Interviewer: What is the target, and where does the binder sit?

Designer: It is a bacterial four-helix bundle protein. The site spans the start of its chain and neighbouring helices, with hydrophobic side chains flanked by charged ones. All structures and outcomes here are a model's predictions, plausible but unverified by experiment.

Interviewer: The target sequence is: MSESIIGKKSFEFAICIVNFYKRFSSEKKEFILSRQILRSGTSIGANVREALNAQSKMDFIHKLSISQKECDETIYWLELLFATDYISKEEFENLRNQASEILKIIRSIIITTKNKTHNS

The starting design, an 82-residue minibinder that meets it through helices 2 and 3, is: QLSEAEKIAKEVVKAVKKKAKKNGGDFDPFEAYFEVVEQVADMLIEQEKKDGDDFDDDEFDESFVEVLEAVMDQLDEIFEDQ

Folding the sequences together gives this model.
Amino acid sequence: MSESIIGKKSFEFAICIVNFYKRFSSEKKEFILSRQILRSGTSIGANVREALNAQSKMDFIHKLSISQKECDETIYWLELLFATDYISKEEFENLRNQASEILKIIRSIIITTKNKTHNS
Amino acid sequence: QLSEAEKIAKEVVKAVKKKAKKNGGDFDPFEAYFEVVEQVADMLIEQEKKDGDDFDDDEFDESFVEVLEAVMDQLDEIFEDQ
Repeated sequence: MSESIIGKKSFEFAICIVNFYKRFSSEKKEFILSRQILRSGTSIGANVREALNAQSKMDFIHKLSISQKECDETIYWLELLFATDYISKEEFENLRNQASEILKIIRSIIITTKNKTHNS
Repeated sequence: QLSEAEKIAKEVVKAVKKKAKKNGGDFDPFEAYFEVVEQVADMLIEQEKKDGDDFDDDEFDESFVEVLEAVMDQLDEIFEDQ
């Protein structure tokens, strides 16, 4: 799939996360939590790309499930940064909403892949 | 009466047909069920944003299945009409 929606959205999110990391770590001088978000936030797209290159339905679902878990982890870190006043409500909602959209698309793909009855 | 799902389904079908025309065929490039699934999910997400809704995961997944079924029904109708 040369132009998948999930591939594009997850890569664009990874760019947003890298840019967030640069600003946040520089401005707040915080490097432990910010590195956790950097890892989890960019891993979403990396695992999506692996799924798009999967050799079997089982591998495809597995790689997307990893991306799903990375989305949940990224949202957790964003919630923590917001709860501890490291980021504003506006910045929190912007990034959290992007991660949630990706998560919804991933779940939709997994649901339909599991529901196809043509494979034994 | 048209449900919200049927309205979204019409927009997805329009997008799928437009992409198929760009690829130089009726629905032949349209073979990727994956592309339909992504379009349905993306359009449903955009509709939630316009309505100010924040469905939980189960509500979203149920809506997604409903819209996908409506899309498939409308695509079948198009083939029947030739």

Each mutant is compared with the baseline, the best design so far. Is the binder's A41I mutant predicted to retain less affinity?

Designer: Yes, far less. Binder A41, on helix 2, rests against target I105, and with isoleucine the model cannot place the binder reliably. The larger, branched side chain probably has no room.

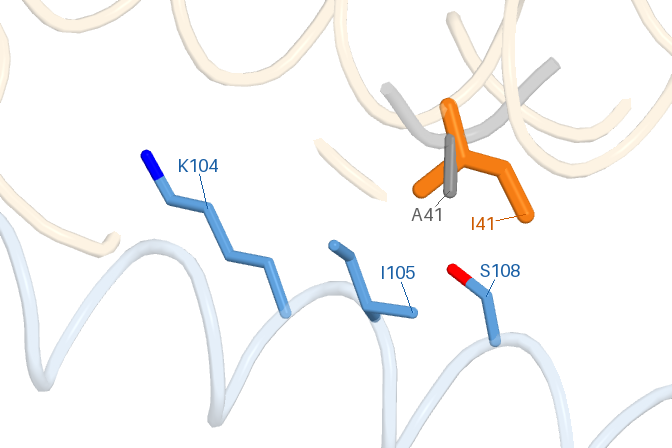
A41I overlaid on the baseline pose near target K104, I105 and S108, with the old side chain gray, the new one orange and target residues blue. In every panel, a dashed line is a polar contact in that particular model; the text goes by what most predictions agree on, which may be fewer bonds.

Interviewer: What is the predicted effect of E69Q on binding?

Designer: Neutral. Neither glutamate nor glutamine at this helix 3 position keeps steady contact with the target, so the charge seems to matter little. The baseline stays.

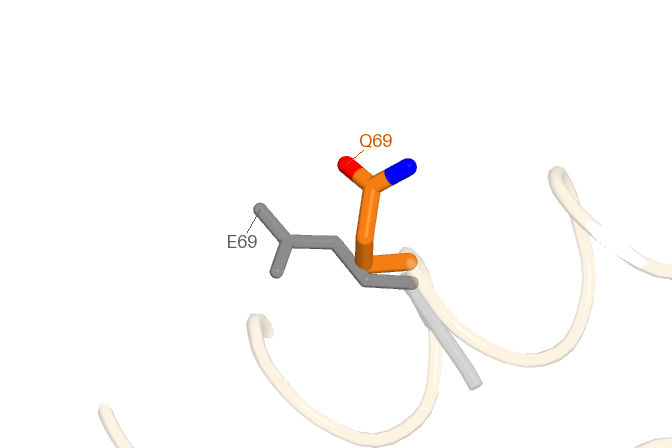
E69Q, with no target residue close enough to draw.

Interviewer: How should I45L with F64V rank in predicted binding?

Designer: Below the baseline. Binder I45, on helix 2, lies against target E101, K104 and I105, while binder F64, on helix 3, covers target S108 and T112. The mutant's placement is uncertain. Leucine changes the shape and valine removes bulk, so either could spoil the fit.

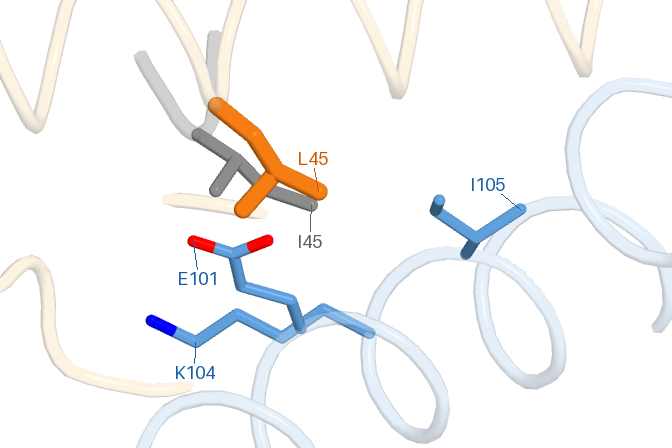
I45L beside target E101, K104 and I105.

Interviewer: Could E38L with F60M weaken the modelled interaction?

Designer: Yes, it likely weakens it greatly, and no dependable pose emerges. Binder E38, on helix 2, touches target S4 and I5 and hydrogen-bonds to the backbone of I5 and I6, which a leucine side chain cannot do. Binder F60, on helix 3, leans on target K104, and methionine lacks its flat ring. Either loss could be responsible.

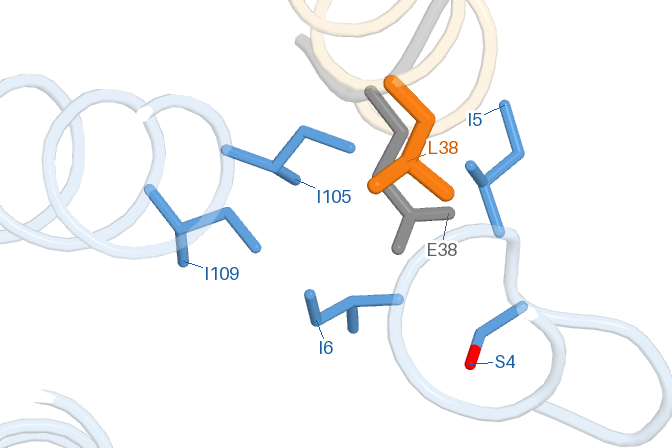
E38L overlaid on the baseline pose near target S4, I5 and I6.

Interviewer: Is Y33M expected to retain less affinity?

Designer: No, it is predicted to hold more, and becomes the baseline. On helix 2, the tyrosine lies against target K116, whereas methionine settles on target T112, which binder F64 stops touching. A flexible, nonpolar chain may suit the threonine's methyl group, though this exchange of contacts doesn't fully explain the gain.

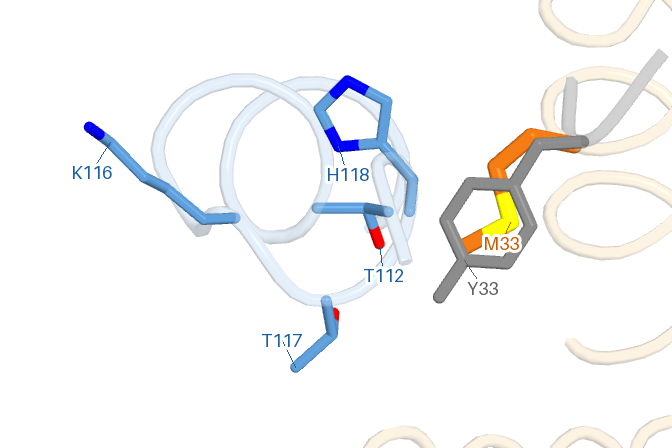
Y33M near target T112 and K116.

Interviewer: What is the computed effect of E48K with F60K?

Designer: Strongly negative. Binder E48, on helix 2, forms a salt bridge with target K104, the lysine that binder F60 also touches. The mutant has no well-defined placement. Putting positive charges in place of both partners probably repels K104, though their effects can't be separated.

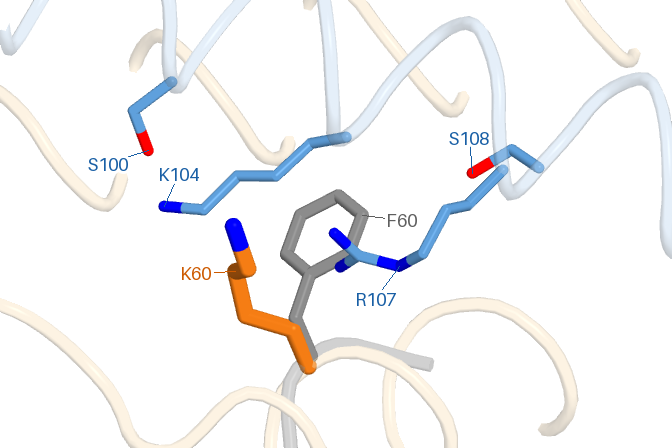
F60K overlaid on the baseline pose near target K104, R107 and S108.

Interviewer: Where should E38Y rank in predicted binding?

Designer: Far below the baseline. Tyrosine reaches target I5, K9 and I105, but the backbone hydrogen bonds vanish and the binder shifts. Binder F64 gains target I111, while binder F34, A41 and D42 lose target S4, I105 and I5, respectively. I infer that glutamate anchors the pose by accepting bonds from backbone NH groups at the start of a target helix, a job a bulky ring does poorly.

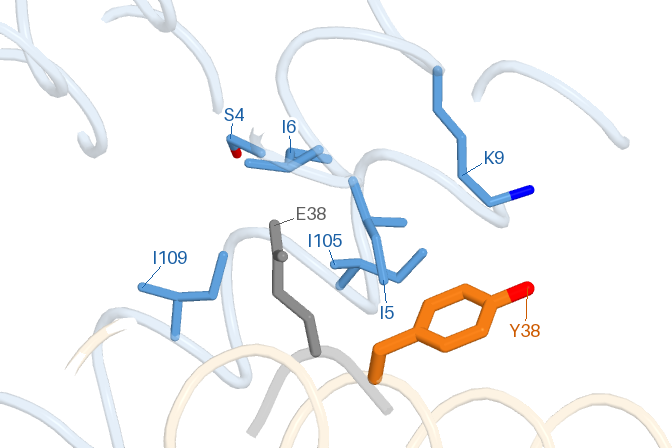
E38Y among target S4, I5, I6, K9 and I105.

Interviewer: Could the binder's F60D weaken the interaction?

Designer: Yes, the model predicts a large loss and cannot settle on a pose. An acid near target K104 might look attractive, but the phenylalanine probably supplies nonpolar contact with the lysine's long carbon chain. Short, charged aspartate cannot replace that.

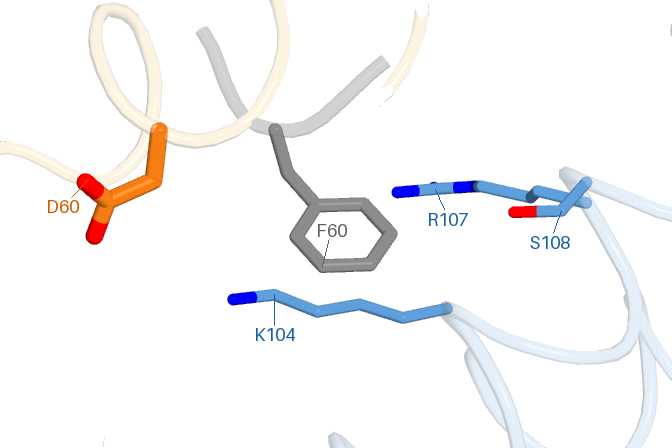
Binder F60D near target K104, R107 and S108.

Interviewer: Does F64I retain less predicted affinity?

Designer: Yes, it retains less. Both side chains touch target S108, so the contacts alone don't explain it. The broad ring may fill this space better than a smaller, branched residue, which would also fit the mutant containing F64V.

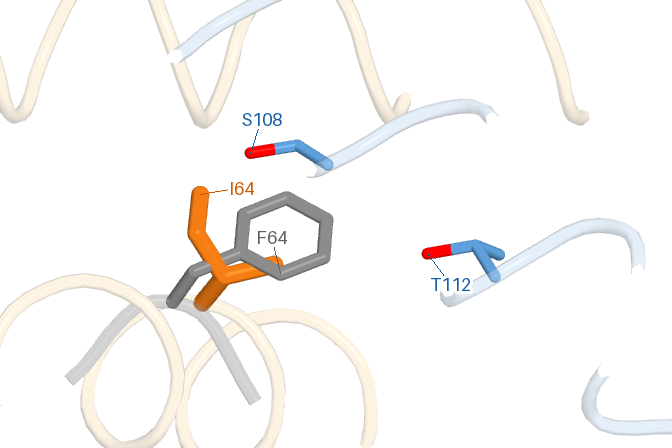
F64I beside target S108 and T112.

Interviewer: What should F30W with M72Q do to modelled binding?

Designer: Neutral. Binder F30, on helix 2, touches the target's F60, and tryptophan keeps that contact while adding target K57 and T113. Binder position 72, on helix 3, has no lasting contact either way. Touching more of the target brings no evident gain here, and neither mutation is kept.

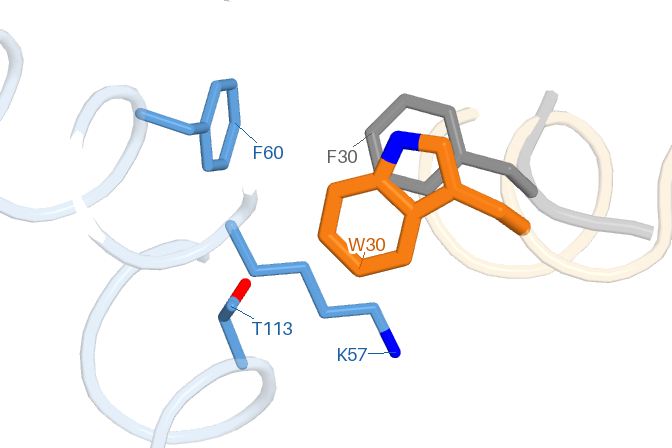
F30W against target K57, F60 and T113.

Interviewer: How does the model rank E38L with F60Y?

Designer: Far below the baseline, with no trustworthy pose. Leucine again cannot bond to the backbone of target I5 and I6. Tyrosine keeps a ring at the binder position facing target K104 but adds a hydroxyl, and this pairing can't show whether that is tolerated.

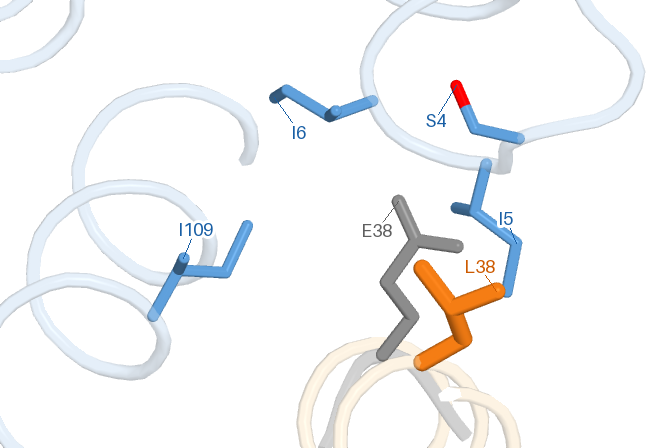
E38L overlaid on the baseline pose near target S4, I5, I6 and I109.

Interviewer: Could M33F with D42L weaken the interaction?

Designer: Unlikely; predicted binding stays similar, so the baseline stands. Phenylalanine touches target T112, as methionine does, and adds K116, while binder F64 regains T112. On helix 2, leucine keeps binder D42's contact with target I5 but gives up its salt bridge to K9. Both changes may be mild, or they may cancel.

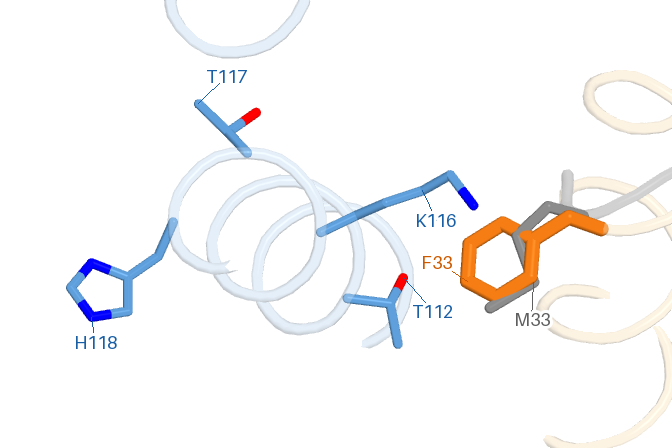
M33F near target T112 and K116.

Interviewer: Is E38N with F64Y predicted to retain less affinity?

Designer: Yes, far less, and its position on the target is unresolved. Asparagine can hydrogen-bond, but it is uncharged and may be too short to reach the backbone of target I5 and I6. Tyrosine adds a hydroxyl to the ring that meets target S108. Either could contribute.

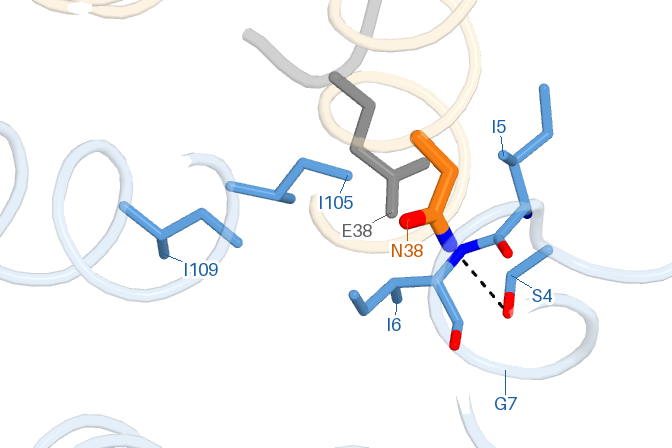
E38N near target S4, I5, I6 and G7.

Interviewer: What is the expected effect of D61N on binding?

Designer: Neutral. Binder D61, on helix 3, makes a salt bridge with target R107 and touches I111. Asparagine holds neither, and binder D57 also loses its packing against R107. That suggests these contacts contribute little, perhaps because water competes for exposed charges. The baseline keeps D61.

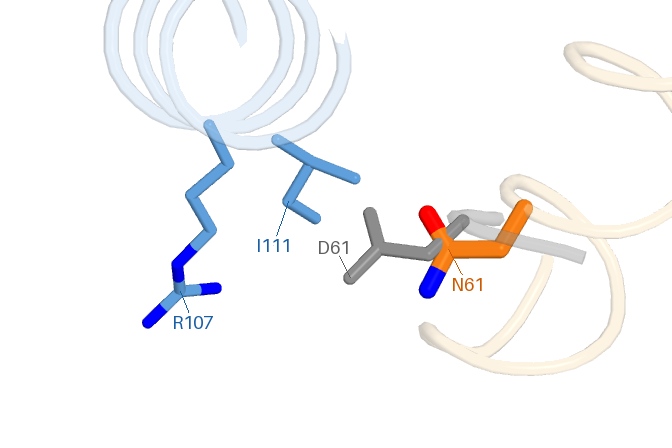
D61N beside target R107 and I111.

Interviewer: Where should M33S with A41Q rank in computed binding?

Designer: Far below the baseline, without a convincing placement. Serine offers much less surface than methionine to target T112, and glutamine puts a long polar chain where alanine meets target I105. Crowding would fit the A41I result, but neither mutation is isolated.

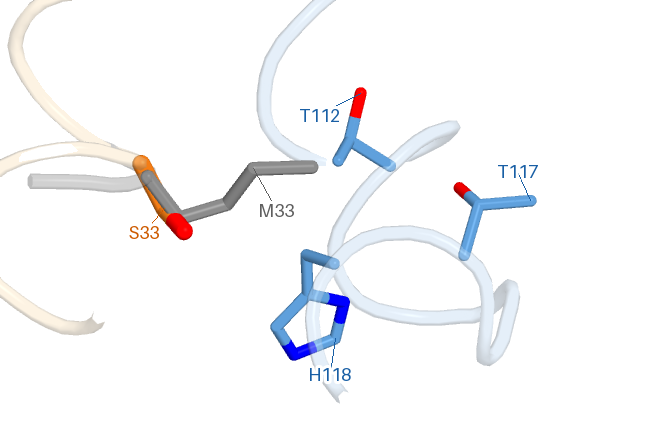
M33S overlaid on the baseline pose near target T112, T117 and H118.

Interviewer: Could V65L with E69Q weaken the interaction?

Designer: Unlikely; it is predicted to strengthen it, and both mutations join the baseline. On helix 3, valine and leucine alike only graze target I111, and binder position 69 still has no steady partner, so the contacts don't explain the gain. E69Q alone is neutral on the starting design, which hints at leucine, a better helix former than valine, but V65L is never tested alone.

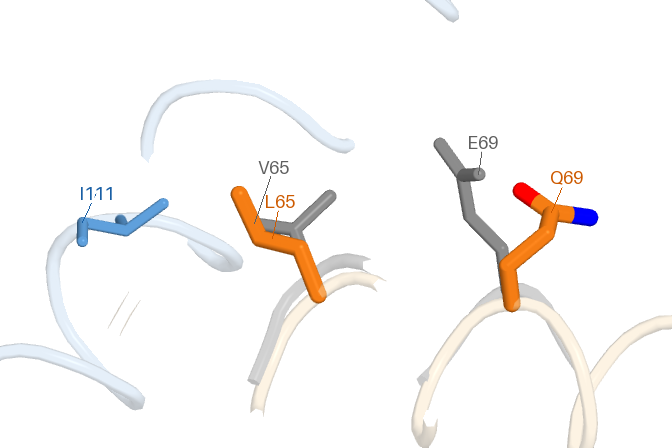
The V65L and E69Q mutant, with target I111 drawn.

Interviewer: Does E38Y with F60Y retain less modelled affinity?

Designer: Yes, much less, and the model finds no clear way to seat it. The mutations alter the partners of the target's I5 and I6 backbone and of its K104. E38Y is very damaging alone on an earlier baseline, so F60Y's own effect remains unknown.

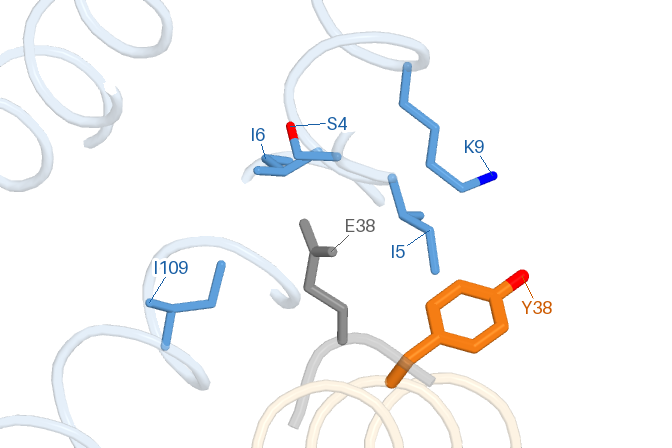
E38Y near target S4, I5, I6 and K9.

Interviewer: What is the predicted effect of D28T with V37T?

Designer: Positive, and both are carried forward. Binder V37, on helix 2, nestles against target S108, I109 and T112. Threonine, similar in shape, keeps those contacts and adds a hydrogen bond to T112. Binder position 28, in a loop, has no steady contact before or after, and binder E31 loses touch with target M1. The new bond is a plausible cause, though D28T may contribute.

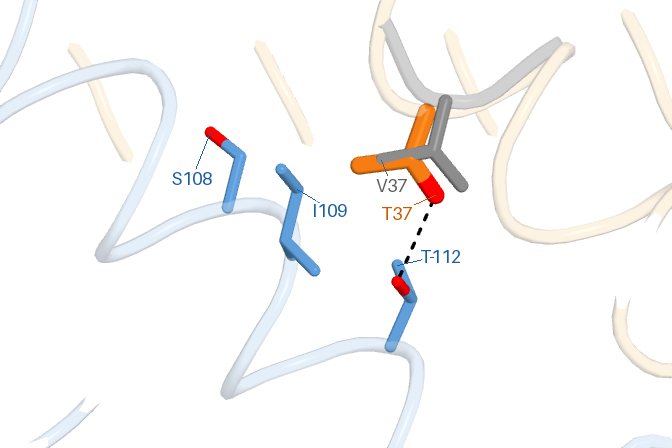
V37T against target S108, I109 and T112.

Interviewer: Which design is best overall?

Designer: That one, combining D28T, Y33M, V37T, V65L and E69Q. Its predicted binding ranks far above the start, and the model is confident in its interface. Its sequence is: QLSEAEKIAKEVVKAVKKKAKKNGGDFTPFEAMFEVTEQVADMLIEQEKKDGDDFDDDEFDESFLEVLQAVMDQLDEIFEDQ

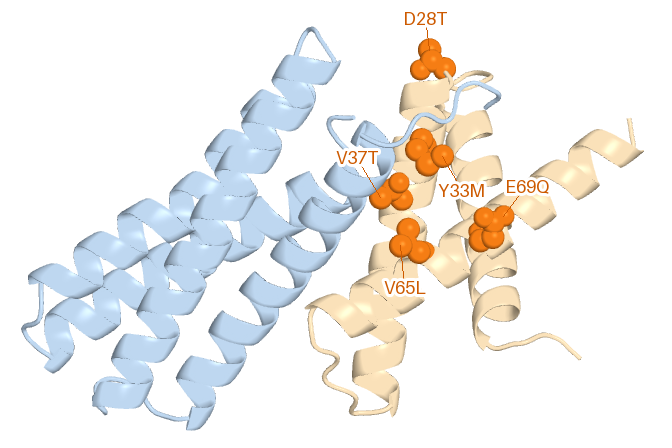
The final complex, with the target pale blue, the binder pale orange and the side chains that differ from the start as orange spheres.

Interviewer: So what does this target want from a binder?

Designer: On binder helix 2, the predictions favor glutamate at 38 for the backbone of target I5 and I6, and a small alanine at 41 against target I105. Near target T112, they favor methionine over tyrosine at 33 and, with less certainty, threonine at 37. Binder F34 and I45 supply hydrophobic contact around target I109 and I105, though neither is varied alone.

On helix 3, they favor phenylalanine at 60 against target K104 and at 64 over target S108, and perhaps leucine at 65. Binder E48 and K49 complement target K104 and E101, while the salt bridge from binder D61 appears dispensable. The predictions argue against replacing binder E38, enlarging A41, putting a charge at binder position 60 or shrinking F64.